Scientist: Which surface of the target, a DUF4468 domain-containing protein from Flavobacteriales, does this minibinder cover?

The target sequence is: MKNYILIFSIILFNSCEKKVADNFPILSEFNQTKNQYRVDSTALENVSSEGGEIICYQNNSDKLVFDFFIYGETGKLNYTYFTDKTLKYQFVVKRNYEYDRPIIEKNVKIDSTINYINYKPNKILYDENSNEIKDIKKLNTTLSEIDSFFKNTLKNNVTINK

The starting binder is: GKTLAEKVEEYFKEQLPDAKIKAHDLRNEYGIAMVLVRINFKDENGNYQPPIHFPLPAPEGITPEDVFEQVIEILKRMQ

Colleague: It covers the target's strands and loop from Ser41 to Ile55, the neighbouring Phe69 and Tyr71, the hydrophobic N-terminal helix, and Ile104. Structures and outcomes here all come from computer prediction, with nothing measured in a lab.

Scientist: Each step changes the binder and is compared with the parent sequence, the best so far. What happens with aspartate in place of Pro51 and valine in place of Ile52?

Colleague: Computed binding goes down sharply. Loop residue Pro51 rests on the target's Phe69, and Ile52, in the third strand, meets its Ile10. The variant has no reliable placement. A charge beside an aromatic ring or a shorter hydrophobic side chain could each be responsible.

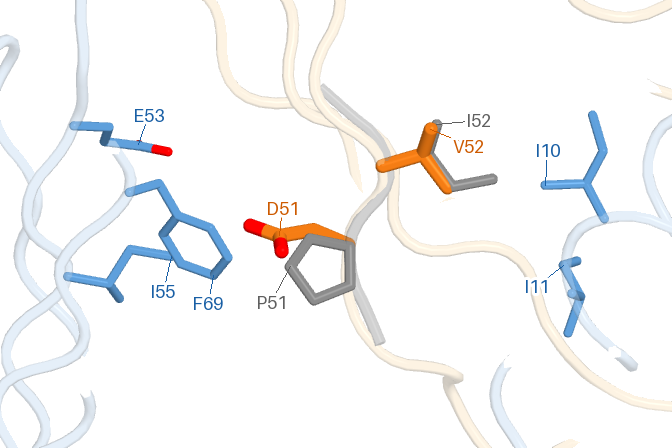
Aspartate in place of Pro51 and valine in place of Ile52, overlaid on the parent's pose near target Ile10 and Phe69, with old side chains gray, new ones orange and target residues blue. Each close-up shows one of several predicted models, with close polar atoms joined by dashes; only those that persist from model to model count as bonds in the text.

Scientist: And tyrosine in place of His24, with lysine in place of Glu29?

Colleague: The modelled interaction gets much weaker. His24, in the first strand, hydrogen-bonds to the target's Ser41 and Glu53, while loop residue Glu29 bonds to its Ser48 and Ser49. The variant's position is uncertain, and the two effects cannot be separated.

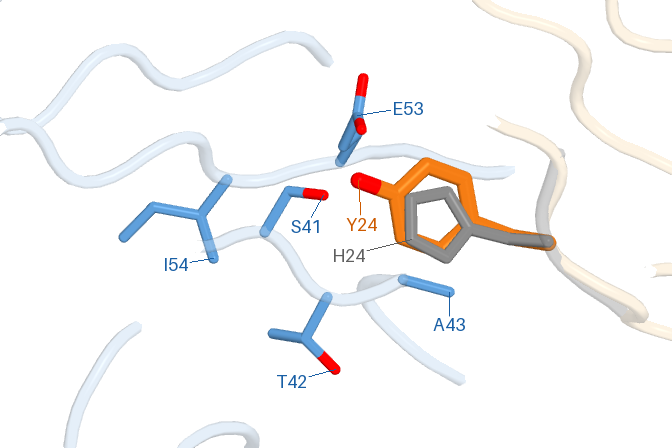
Tyrosine in place of His24, overlaid on the parent's pose beside target Ser41, Thr42, Ala43 and Glu53.

Scientist: What about leucine in place of Arg38?

Colleague: There is a large drop in computed binding. From the second strand, Arg38 forms a salt bridge with the target's Glu53, hydrogen-bonds to Ser41 and leans on Ile55. Leucine can make neither polar interaction, which probably explains why no dependable complex emerges.

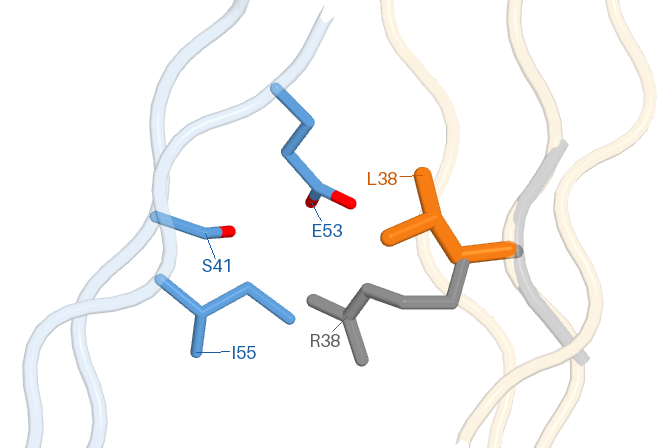
Leucine in place of Arg38, overlaid on the parent's pose near target Ser41, Glu53 and Ile55.

Scientist: How does lysine in place of Pro55 fare?

Colleague: It greatly weakens the modelled interaction. Pro55, in the third strand, sits against the target's Glu50 and Tyr71. Lysine could in principle pair with that glutamate, yet the binder finds no clear position. The spot seems to suit a compact, rigid ring.

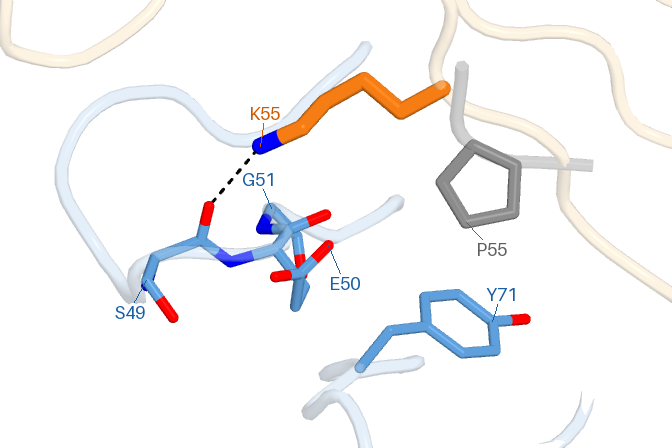
Lysine in place of Pro55, near target Glu50 and Tyr71.

Scientist: Suppose we have glutamate in place of Arg27.

Colleague: Computed binding falls steeply. This first-strand residue bonds through its backbone to the target's Glu45 and Asn46. Glutamate has the same backbone, so those contacts alone don't explain the unsettled complex. Reversing a positive charge near Glu45 may be the cause.

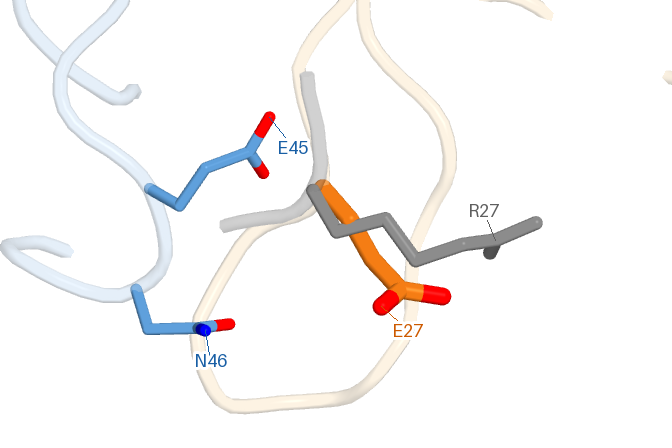
Glutamate in place of Arg27, overlaid on the parent's pose beside target Glu45 and Asn46.

Scientist: And histidine in place of Arg27, together with leucine in place of His53?

Colleague: The modelled interaction is far weaker, with no trustworthy arrangement. His53, in the third strand, hydrogen-bonds to the target's Glu53 and Tyr71 and lies against Phe69. Leucine cannot supply those bonds, but position 27 also loses most of its charge, so either may matter.

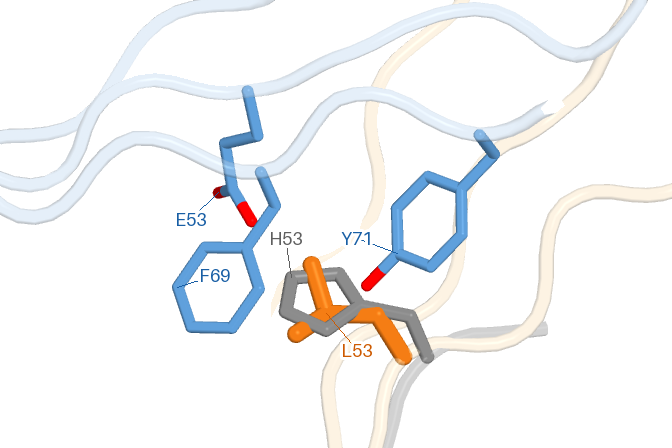
Leucine in place of His53, near target Glu53, Phe69 and Tyr71.

Scientist: What comes of proline in place of Asn28 and methionine in place of Lys76?

Colleague: Computed binding goes down a long way. Asn28, in the first strand, hydrogen-bonds to the backbone of the target's Ser49, whereas Lys76, in the second helix, only grazes its Asn3. The variant cannot be placed reliably. Proline, which lacks hydrogen-bond donors and constrains the backbone, is the likelier cause, though it isn't isolated.

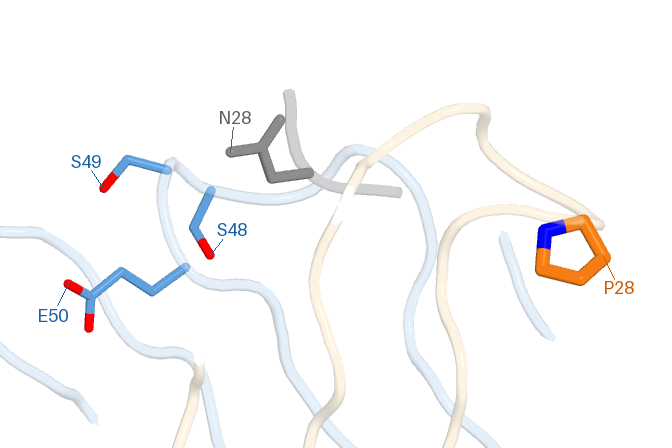
Proline in place of Asn28, overlaid on the parent's pose near target Ser48, Ser49 and Glu50.

Scientist: How about alanine in place of Glu29 and arginine in place of Met34?

Colleague: The modelled interaction gets stronger, and this becomes the parent sequence. Met34, in the second strand, simply rests against the target's Glu50; arginine adds a salt bridge and a hydrogen bond to that residue's backbone. Ala29 gives up the contacts with target Ser49 but keeps the backbone bond to Ser48. Both replacements plausibly suit an acidic surface, and their shares are unknown.

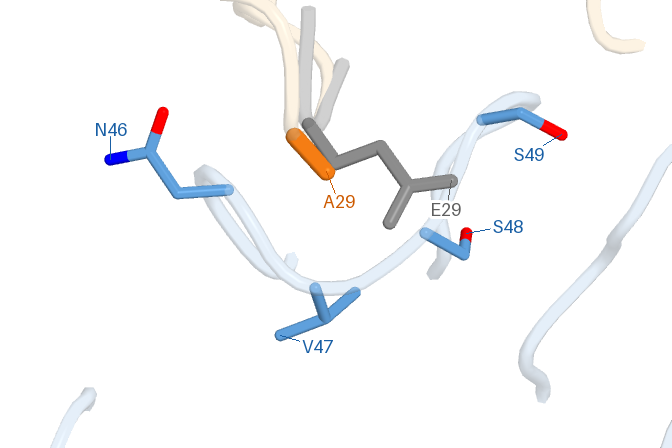
Alanine in place of Glu29, beside target Asn46, Val47, Ser48 and Ser49.

Scientist: From that parent, what about isoleucine in place of both Pro17 and Gln49?

Colleague: Computed binding is about level, so the parent stays. Both are loop positions. Ile17 reaches the target's Tyr4, where proline has no lasting contact, while position 49 leaves target Ile11 and merely brushes Ser15. These changes may offset each other, or both may matter little.

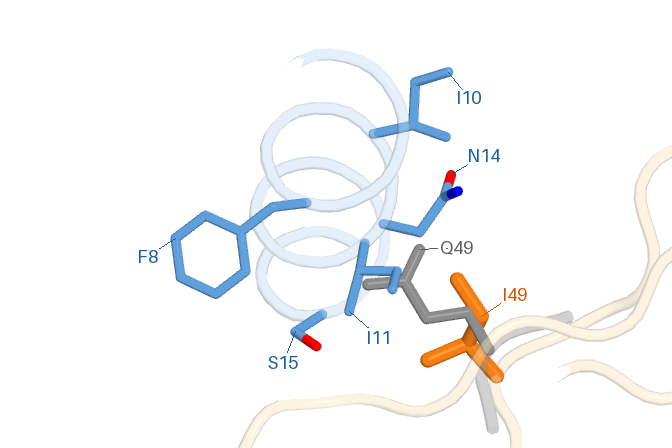
Isoleucine in place of Gln49, near target Ile11, Asn14 and Ser15.

Scientist: And histidine in place of Phe41?

Colleague: That makes the modelled interaction much weaker. In its loop, Phe41 touches the target's Ile7; histidine meets Ile11 instead, and the binder shifts. Binder Leu26 and Asn28 find new partners, but the bonds from Arg27 to target Asn46 and from Asn28 to target Ser49 disappear. A more polar ring probably suits this hydrophobic helix poorly.

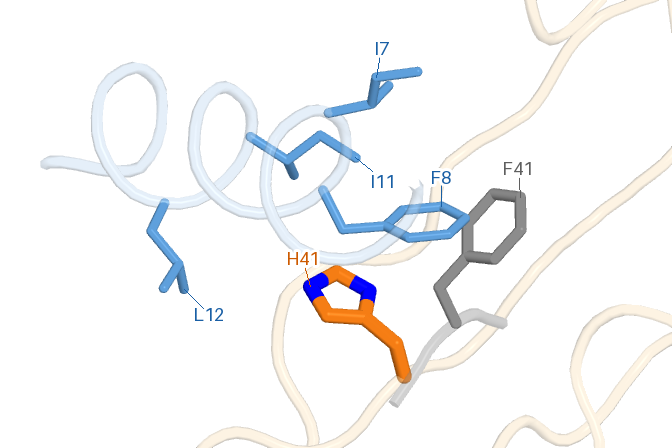
Histidine in place of Phe41, near target Ile7, Phe8, Ile11 and Leu12.

Scientist: What follows from methionine in place of His53 and phenylalanine in place of Arg77?

Colleague: A steep loss of computed binding, with no settled complex. Arg77, in the second helix, lies against the target's Ile104. Methionine, like leucine, cannot reproduce histidine's hydrogen bonds to target Glu53 and Tyr71. That points toward His53, although it never changes alone.

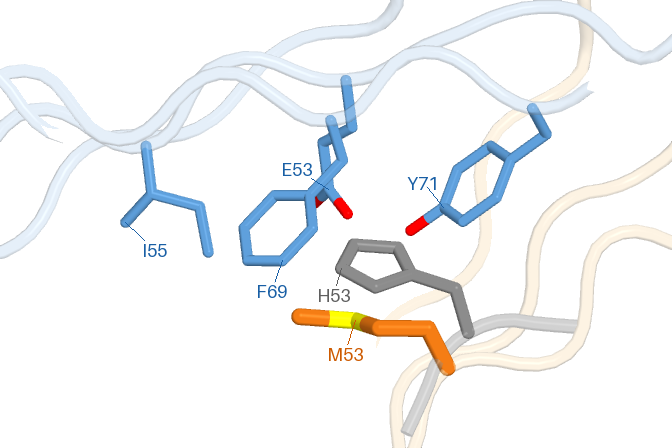
Methionine in place of His53, near target Glu53, Phe69 and Tyr71.

Scientist: What does arginine in place of Ile74 do?

Colleague: Computed binding goes up, and Arg74 joins Ala29 and Arg34 in the parent sequence. Ile74, in the second helix, rests on the target's Ile104, while arginine hardly reaches it. The contacts don't explain the gain.

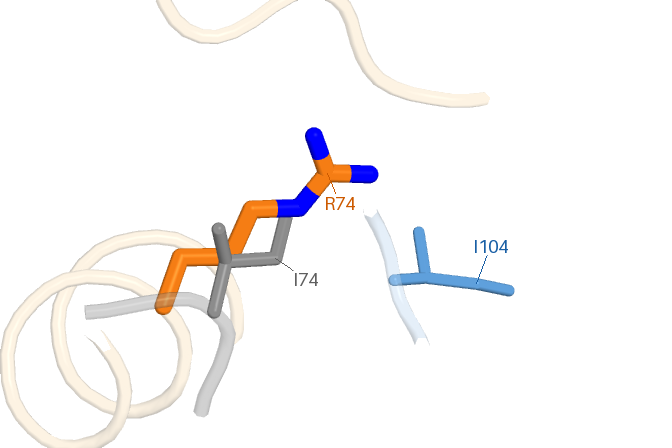
Arginine in place of Ile74, near target Ile104.

Scientist: And glutamine in place of Arg38, with tyrosine in place of Phe68?

Colleague: The modelled interaction weakens greatly, and the binder's location becomes uncertain. Phe68, in the second helix, has no persistent target contact. Glutamine can hydrogen-bond but, like leucine, cannot form a salt bridge with the target's Glu53. Arginine's charge and reach seem important, though Tyr68 may contribute.

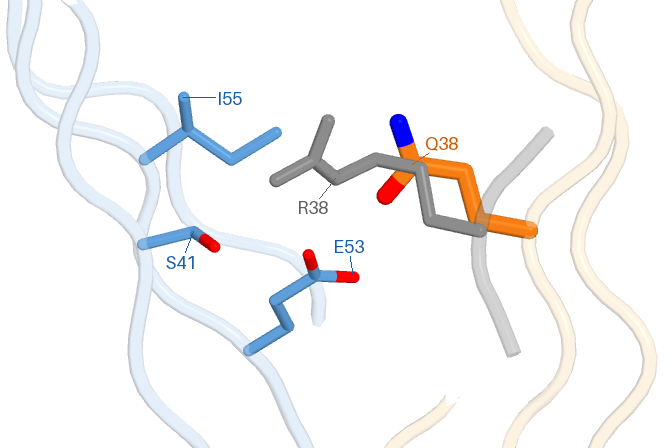
Glutamine in place of Arg38, overlaid on the parent's pose near target Ser41, Glu53 and Ile55.

Scientist: How does serine in place of Gln79 compare?

Colleague: Computed binding is essentially unchanged, and the parent is kept. At the binder's C-terminus, glutamine touches the target's Ile7 and Ile11, while serine touches Ile10. This end apparently depends little on side-chain length.

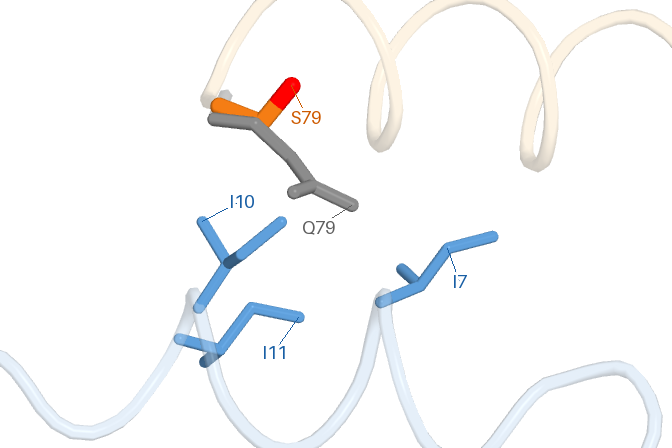
Serine in place of Gln79, near target Ile7, Ile10 and Ile11.

Scientist: What about tyrosine in place of His24, this time with phenylalanine in place of Tyr48?

Colleague: The modelled interaction holds about steady, so neither is carried forward. Tyr24 keeps histidine's hydrogen bond to the target's Glu53 and adds bonds to Ser41 and the Thr42 backbone, but binder Arg34 loses its bond to the backbone of target Glu50. Neither residue at loop position 48 has a lasting contact. Tyrosine can thus be accommodated at 24, which casts suspicion on Lys29 earlier, though the parent differs.

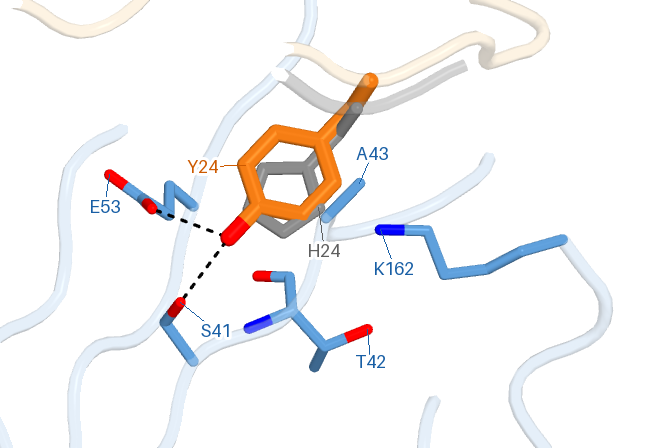
Tyrosine in place of His24, near target Ser41, Thr42, Ala43 and Glu53.

Scientist: And leucine in place of Gln49?

Colleague: It makes no real difference to computed binding, and the parent stands. The loop contact moves from the target's Leu12 to Ile11, and the binder shifts: its Phe41 trades target Phe8 for Ile10, its Ile52 also meets Ile10, and its Pro50 meets Asn14. The target's helix seems to allow several comparable arrangements.

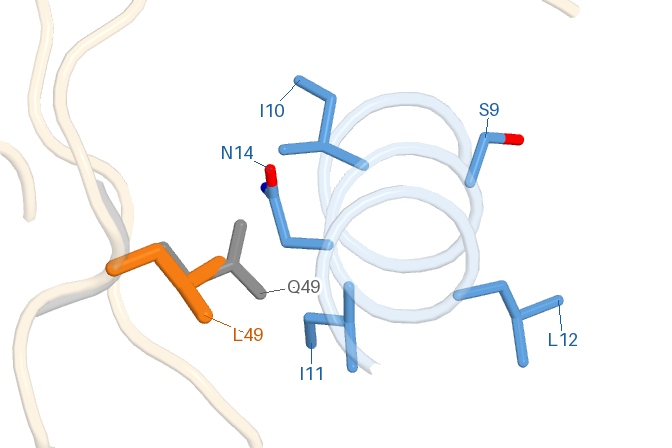
Leucine in place of Gln49, near target Ile10, Ile11, Leu12 and Asn14.

Scientist: What happens with histidine in place of Asn28?

Colleague: Computed binding drops heavily, and no credible placement remains. Asparagine's small amide bonds to the backbone of the target's Ser49, and a bulkier ring probably cannot match that geometry. The proline result is also consistent with a need for asparagine.

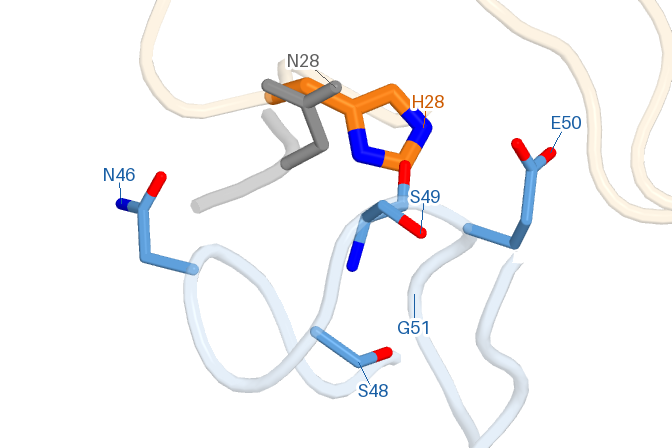
Histidine in place of Asn28, near target Ser48, Ser49 and Glu50.

Scientist: And tyrosine in place of His24, combined with lysine in place of Arg34?

Colleague: The modelled interaction becomes far weaker, without a well-defined complex. Since Tyr24 is tolerated alongside Phe48, Lys34 is the suspect. It keeps the charge but lacks arginine's broad guanidinium group for engaging the target's Glu50. The combination could also be at fault, as Tyr24 may already loosen that contact.

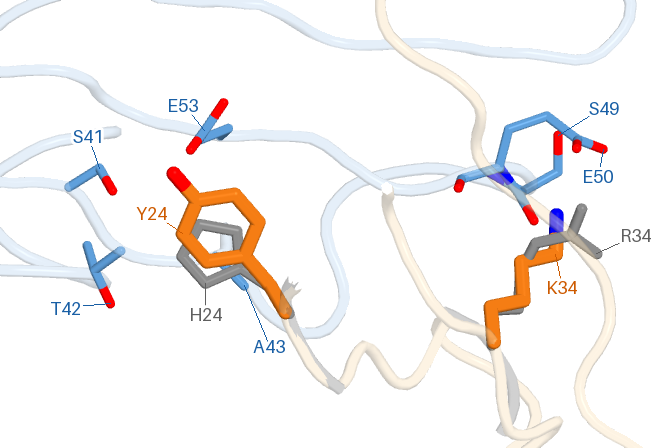
Tyrosine in place of His24 and lysine in place of Arg34, overlaid on the parent's pose near target Ser41, Glu50 and Glu53.

Scientist: Which design is best overall?

Colleague: The one carrying Ala29, Arg34 and Arg74. Its computed binding is far stronger than the starting binder's, and its interface is predicted with confidence.

Its sequence is: GKTLAEKVEEYFKEQLPDAKIKAHDLRNAYGIARVLVRINFKDENGNYQPPIHFPLPAPEGITPEDVFEQVIERLKRMQ

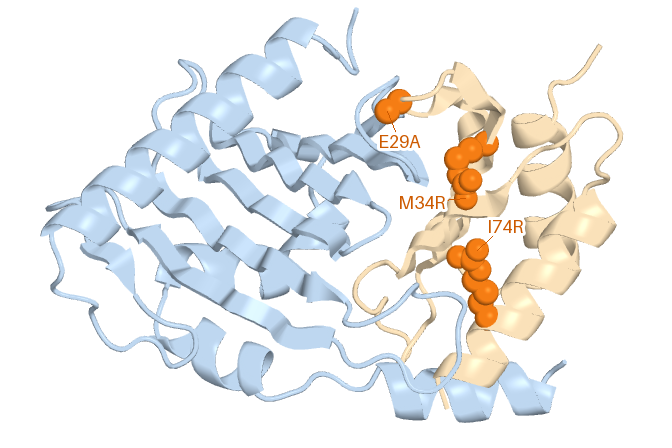
The final complex, with the target pale blue, the binder pale orange and the side chains that differ from the start as orange spheres.

Scientist: So what does this target want from a binder?

Colleague: The predictions favor binder strands that meet its acidic, polar surface with well-placed hydrogen-bond donors. That means arginine at 38 for the target's Glu53, arginine at 27 near its Glu45, and asparagine at 28 for its Ser49 backbone. Paired replacements also support arginine at 34 for target Glu50, alanine at 29, and histidine at 53 for target Glu53 and Tyr71.

Elsewhere on the binder, they favor compact Pro55 against the target's Tyr71, hydrophobic Phe41 against its helix and, less certainly, Pro51 and Ile52. Arginine is preferred at 74 for unclear reasons, position 24 can take histidine or sometimes tyrosine, and 49 and 79 are forgiving. The predictions argue against removing Arg38's charge, putting an acid at 27, placing a ring at 28, lengthening the side chain at 55 to lysine, or making position 41 more polar.